# Recognizing the strand edges of a VOC family protein

The target is a protein of the VOC (vicinal oxygen chelate) family from Actinomycetota, or possibly one domain of it. Its site consists of β-strands, which offer backbone hydrogen bonds and aromatic and aliphatic side chains, together with neighboring loops.

Target sequence: MLYYVSLNVSDIERSGSFYDAVLAPLGWRRQEDSPEVISWGMNRPALYITRSDASRPGFGKVSFPANSIPAVKASYESGLSNGGEPVAEPGAAPAHGGRSYAARLRDPDGYEVEIVSAPE

Starting minibinder, 71 residues: SEEEEEEIFNLLLDMGFSEEEIEEGDLELSGKATKEQLEELFSKIAEENGNPVSFSPADEDDKAPIRLKKQ

In silico complex, binder last:
């Protein structure tokens, strides 16, 4: 049995567009796609969003791995164009170790979204 | 793995979920756990899924509006 994290979101279409934009440069596709739940992954779902009628701001940070610096940049720029807000521009991220490269956005509900490329 | 699944199950019990709730597989996590418990839970889920997606709650923030879903 597998468990998945689901973020509660207030507007599933809006959040769906945001995560499409952020995750496509990482090679992820929608897997599940309904009015209540959307999921993304490469072979199988890895992130879910669930529509919630309770209006609560998002807390916390979701981190996604990227396999290259260009993927981090593309994910960040696409997220900004699709409802995201900037938190940290793409750049060197020594806090993630070595020559790591990261960017951080805020999603439409207030969740922080981080994209990290670490050296091979 | 069965070991990773058992660890997740036991963490959920420690958070106060019943076996019936865990088997149903749609768990509201807001206000159920400490930051440390949430970090451990999400780390184990990422490890079991073989997927490096991770979630980090804010400092002392056990009110994150997130759910845990079973496949």
């Amino acid at each position: 049995m597998l468990y998945y994290v689901s973020l509660n979101v207030s507007d599933i279409e809006r959040s769906g567009s945001f995560y499409d934009a952020v995750l496509a440069p990482l090679g992820w596709r929608r897997q599940e796609d309904s009015p209540e739940v959307i999921s993304w992954g490469m072979n199988r779902p890895a992130l879910y969003i669930t529509r919630s009628d309770a209006s609560r701001p998002g807390f916390g940070k979701v981190s996604f791995p990227a396999n290259s610096i260009p993927a981090v940049k593309a994910s960040y720029e696409s997220g900004l164009s699709n409802g995201g807000e900037p938190v940290a521009e793409p750049g060197a991220a020594p806090a993630h170790g070595g020559r790591s490269y990261a960017a951080r956005l805020r999603d439409p509900d207030g969740y922080e979204v981080e994209i990290v490329s670490a050296p091979e | 793995s069965e070991e990773e699944e058992e660890e997740i199950f036991n963490l959920l019990l420690d958070m106060g979920f019943s076996e019936e709730e865990i088997e149903e597989g749609d768990l509201e996590l807001s206000g159920k756990a400490t930051k440390e418990q949430l970090e451990e839970l999400f780390s184990k889920i990422a490890e079991e899924n073989g997927n490096p997606v991770s979630f980090s709650p804010a400092d002392e923030d056990d009110k994150a509006p997130i759910r845990l879903k079973k496949q």

The binder pairs one strand with target L2 to N8 and another with target K61 to S63, while its helices cover target Y3 and V5. All structures and binding effects here come from computation, not measurement. Each mutant is compared with the parent, the best design so far, and mutation positions always refer to the binder.

## Around target N8 and F59

The first mutant combines E to R at position 28 with K to M at position 63. The glutamate grazes target N8, and the lysine grazes target R56 and F59. The mutant ranks level with the parent, which is retained. The arginine finds no lasting partner and the methionine only brushes F59, suggesting that neither position contributes much at this stage.

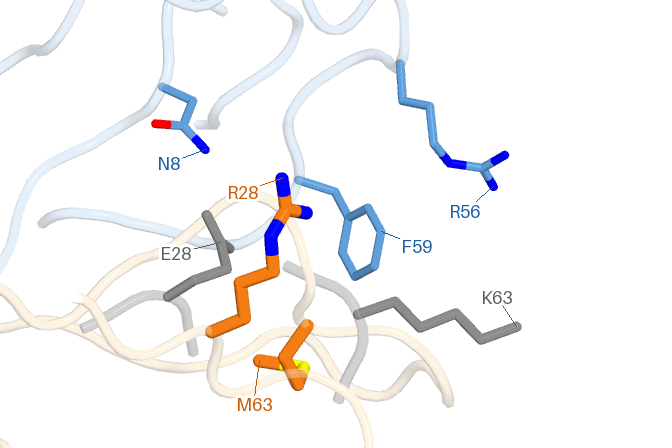
K to M at position 63 and E to R at position 28 near target N8, R56 and F59, with old side chains gray, new ones orange and target residues blue. Throughout, dashed lines are the polar contacts of just the one model drawn; the description keeps to bonds found in a majority of the models.

Next comes I to V at position 66, a loop residue resting on target L7. This mutant ranks higher and becomes the parent. Valine touches target V5 and F59 as well as L7, so the shorter branched side chain probably settles more easily into this hydrophobic patch.

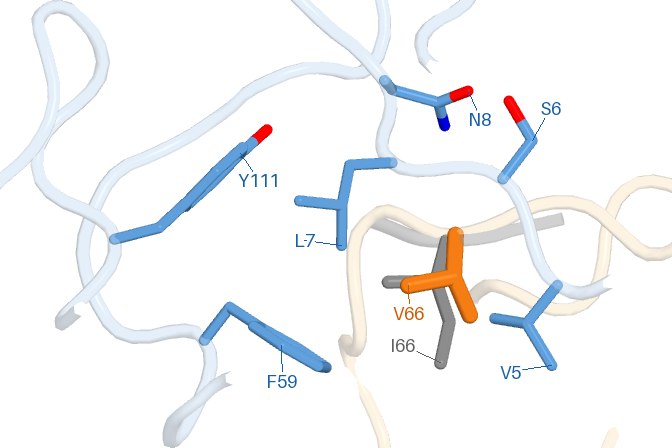
I to V at position 66 among target V5, L7, F59 and Y111.

## The target's N terminus and the flanking loops

Three mutations follow: E to Q at position 5, A to E at position 64 and Q to R at position 71. In this parent, the helical glutamate has no stable contact, the alanine lies against target F59, and the glutamine pairs with the backbone of target L2. The combination ranks lower. Although the new glutamine hydrogen-bonds to target M1 and the arginine to target Y48, positions 64 and 66 both loosen their hold on F59. A charge beside that ring may be costly, but it is not tested alone.

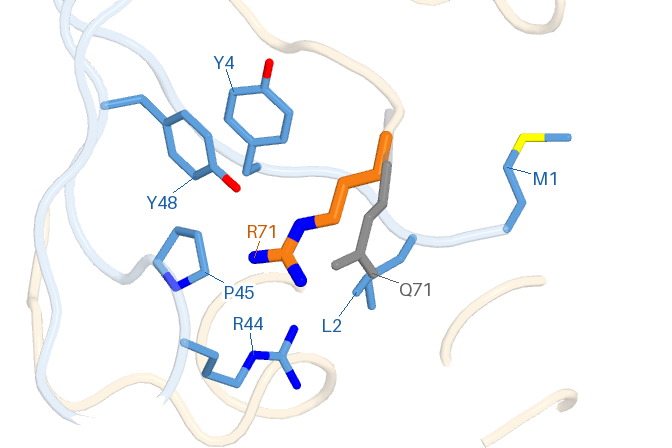
Q to R at position 71 near target L2, Y4 and Y48.

Another mutant joins E to I at position 28, where the glutamate now hydrogen-bonds to target N8, with P to A at position 57, which skims target F59 and G60. It ranks below the parent. Isoleucine cannot make the bond, while alanine skims the same residues. The lost polar contact or a more flexible loop could be responsible.

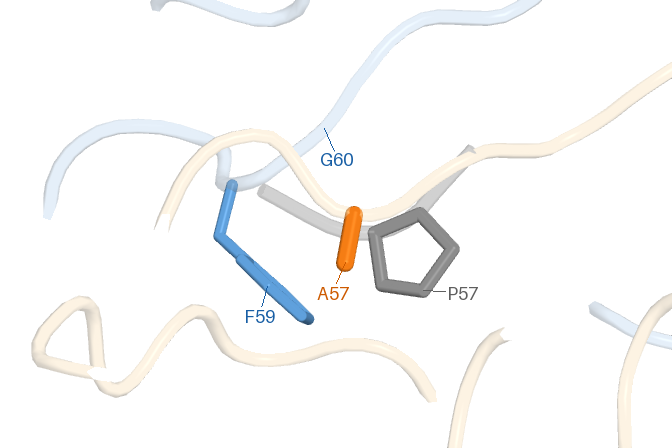
P to A at position 57 beside target F59 and G60.

N to Y at position 49 replaces a helical asparagine that hydrogen-bonds to the backbone of target Y3 and, through its own backbone, to target R44. The mutant ranks far lower. No reliable bound arrangement emerges, so new contacts cannot be read; plausibly the ring is too bulky so near the target's main chain.

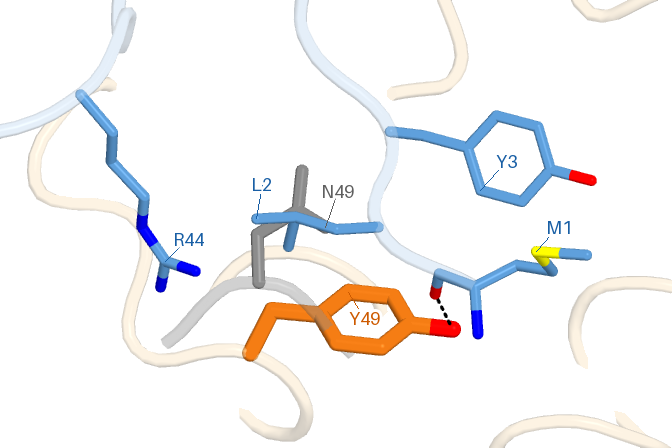
N to Y at position 49 near target M1, L2, Y3 and R44.

## The hydrophobic face, from target W28 to Y3

P to L at position 52 is paired with L to I at position 68. The loop proline touches target P65, and the strand leucine covers target Y3 and V5. Ranking higher, this mutant takes over as parent. The new leucine reaches target W28 and A46, while the isoleucine keeps the old contacts. Covering the tryptophan may help, as may isoleucine's preference for strands; the two effects are not separated.

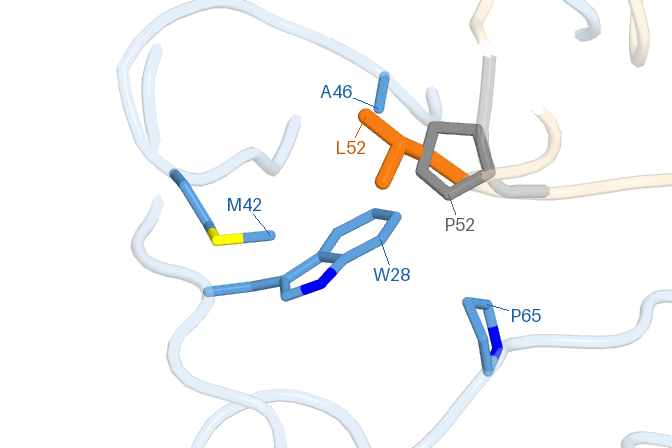
P to L at position 52 among target W28, M42, A46 and P65.

I to V at position 45 trims a helix residue lying across target Y3, Y4 and V5. The ranking is essentially unchanged, and isoleucine stays. Valine keeps Y3 and Y4 but loses V5, a contact that appears dispensable here.

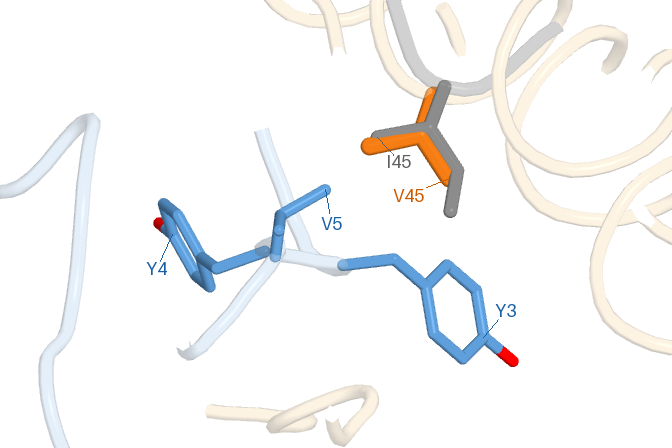
I to V at position 45 against target Y3, Y4 and V5.

The same isoleucine changes in a triple mutant: E to K at position 24, I to F at position 45 and S to V at position 56. The glutamate is clear of the target, and the serine pairs with and touches target K61. This design ranks far lower. Lysine remains unengaged, phenylalanine touches only target Y3, and valine keeps just the backbone pairing. Crowding by the ring is one possible cause, though no mutation is isolated.

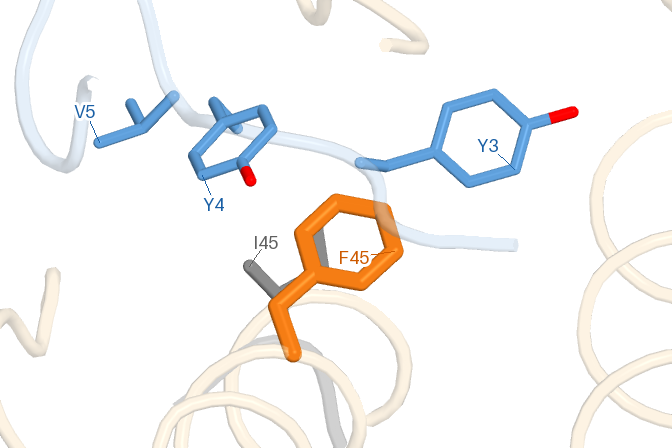
I to F at position 45 against target Y3, Y4 and V5.

## The rim of the site

E to S at position 28, E to I at position 48 and A to S at position 58 come together. Glutamate 28 bonds to target N8, glutamate 48 touches target L2 and bonds to the Y3 backbone, and the alanine meets target F59. The result ranks lower. The L2 and F59 contacts survive, but both hydrogen bonds disappear, as do contacts with target M1. Any of these losses might contribute.

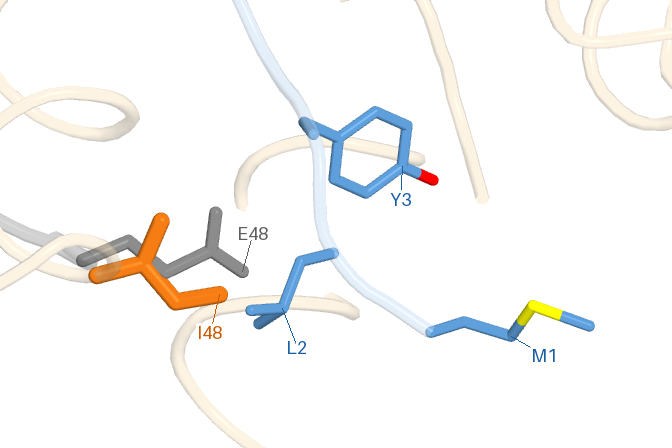
E to I at position 48 beside target M1, L2 and Y3.

E to M at position 48 alters that contact with target L2 and Y3 on its own. It ranks alongside the parent and is not kept. Methionine lies against both residues without the hydrogen bond, so nonpolar contact can apparently stand in for it.

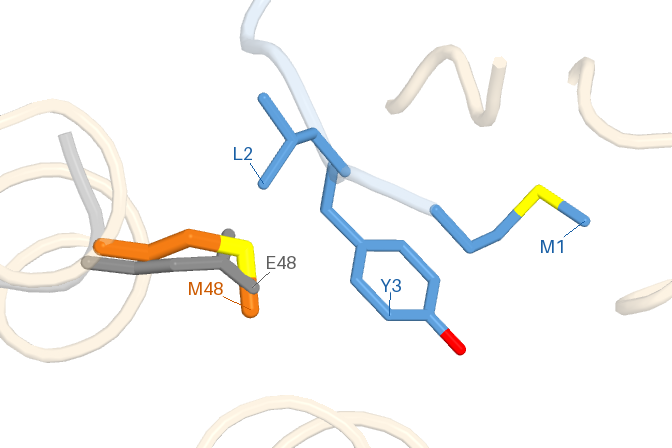
E to M at position 48 beside target M1, L2 and Y3.

L to M at position 52 exchanges the side chain on target W28 and A46. The mutant ranks neither higher nor lower, and leucine remains. Methionine holds W28 and trades A46 for target M42, suggesting that either greasy side chain covers the ring adequately.

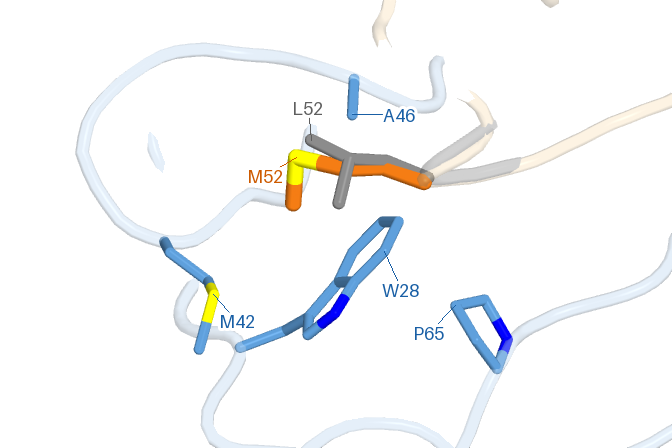
L to M at position 52 among target W28, M42 and A46.

## The polar surroundings of target N8

E to D at position 28 shortens the acid bonded to target N8. This mutant ranks lower. Aspartate only grazes N8, and binder S30 loses its bond to target R56. In this parent, the shorter side chain seems to fall short.

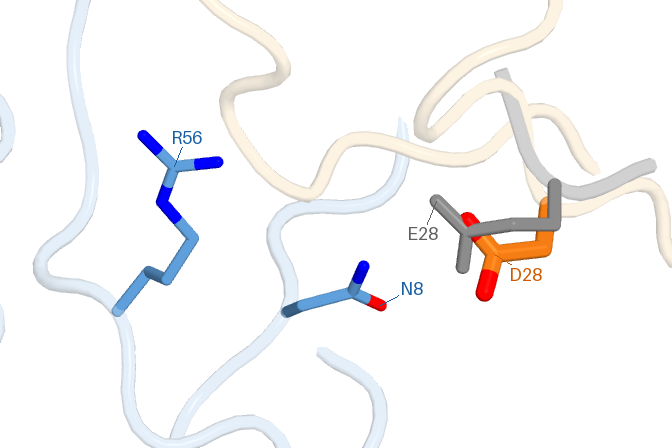
E to D at position 28 near target N8 and R56.

P to N at position 65 replaces a loop proline that touches target G58, F59 and Y111 and bonds through its backbone to target N8 and Y111. The mutant ranks higher and is the new parent. Asparagine keeps the Y111 bond and uses its side chain to bond to N8 and the backbone of target R56 and P57; binder R67 also gains a bond to N8. The amide likely satisfies polar groups that a proline ring cannot, outweighing some lost hydrophobic contacts.

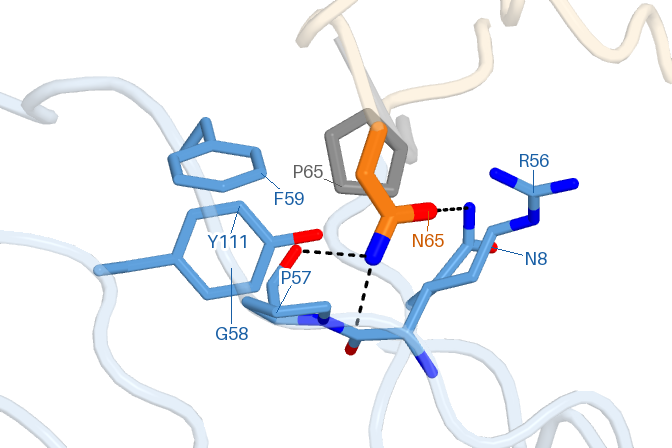
P to N at position 65 among target N8, R56, P57 and Y111.

## The strand at target K61 and S63, and nearby positions

S to R at position 54, S to T at position 56 and A to T at position 64 are made together. The serines pair with target S63 and K61 respectively, while the alanine has no persistent partner. The trio ranks higher and is carried forward. Both pairings remain, and threonine 64 brushes target F59. These contacts explain little; threonine at 56 may favor the strand conformation, but the credit cannot be assigned.

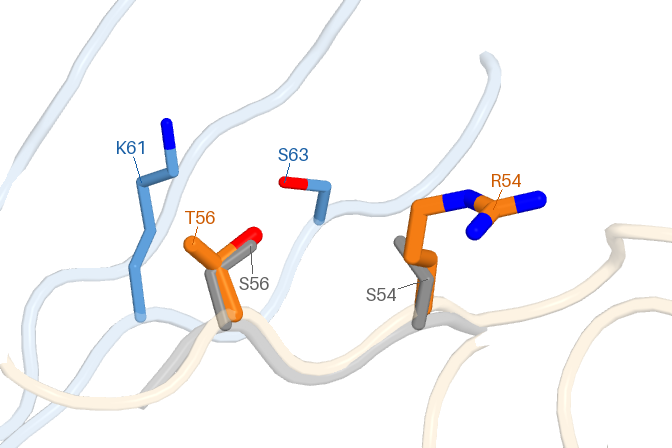
S to R at position 54 and S to T at position 56 opposite target S63 and K61.

I to V at position 45 returns with N to G at position 51. The isoleucine covers target Y3 and V5, and the asparagine skims target P65. The pair ranks even with the parent, which stands. Valine again gives up V5 and glycine still skims P65, so both positions seem to tolerate trimming.

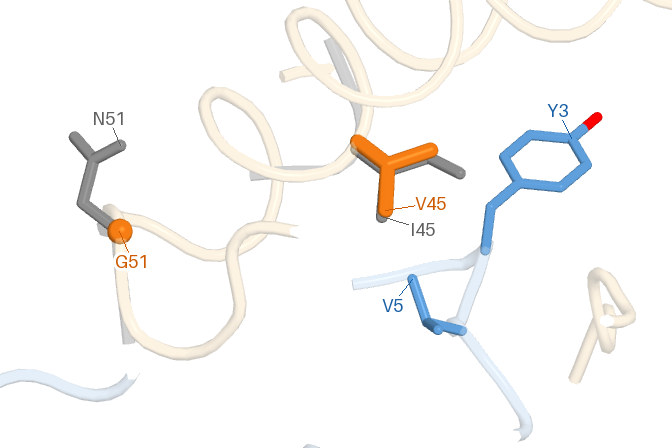
I to V at position 45 and N to G at position 51, with target Y3 and V5.

T to Y at position 56 enlarges the residue paired with and touching target K61. The ranking holds steady, so threonine stays. Tyrosine preserves these contacts and adds target S63, but the extra surface evidently brings no net gain.

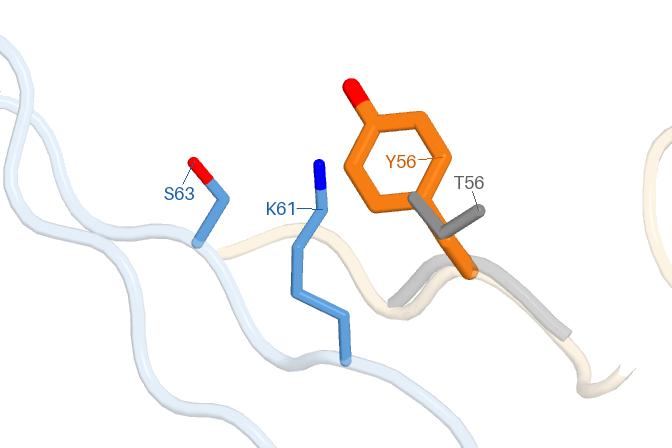
T to Y at position 56 beside target K61 and S63.

## Along target S6 and N8

E to D at position 28 is tried in the current parent, where glutamate still bonds to target N8. This time the mutant ranks about equally, and glutamate is retained. Aspartate now makes the bond, perhaps because intervening mutations have shifted the local geometry.

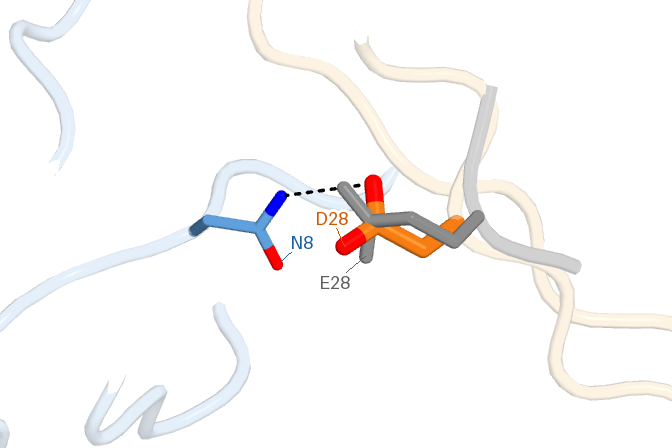
E to D at position 28 beside target N8.

R to W at position 67 replaces a strand arginine that pairs with target S6, bonds to target N8 and rests against N8 and target T50. The mutant ranks far below the parent. Only the backbone pairing survives, and binder K69 loses its bond to T50. A broad, rigid ring probably suits this polar surface poorly.

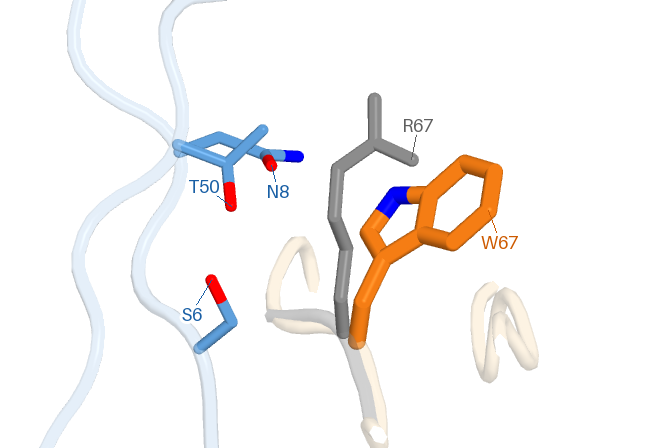
R to W at position 67 near target S6, N8 and T50.

## What the target asks of a binder

The best design carries L52, R54, T56, T64, N65, V66 and I68. It ranks far higher than the start, with a confidently predicted interface.

Final sequence: SEEEEEEIFNLLLDMGFSEEEIEEGDLELSGKATKEQLEELFSKIAEENGNLVRFTPADEDDKTNVRIKKQ

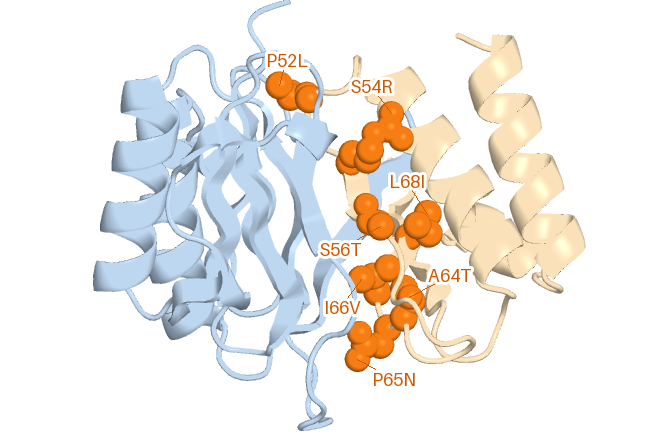
The final complex, with the target pale blue, the binder pale orange and side chains that differ from the start as orange spheres.

The predictions favor a binder that pairs with both strand edges: positions 67, 69 and 71 with target S6, Y4 and L2, and positions 54 and 56 with target S63 and K61. The hydrophobic face takes compact aliphatic residues at binder positions 45, 66 and 68, over target Y3, V5 and L7, and leucine or methionine at 52, over target W28. Binder F55 also contacts this face extensively, though it is never varied.

Around target N8, the models prefer hydrogen-bonding side chains: asparagine at 65, arginine at 67 and an acid at 28, where glutamate is the more dependable. Binder positions 48 and 56 accept some variety. The substitutions to avoid are tyrosine at 49, tryptophan at 67 and, less certainly, phenylalanine at 45, all of which put large rings into designs predicted to bind far more poorly.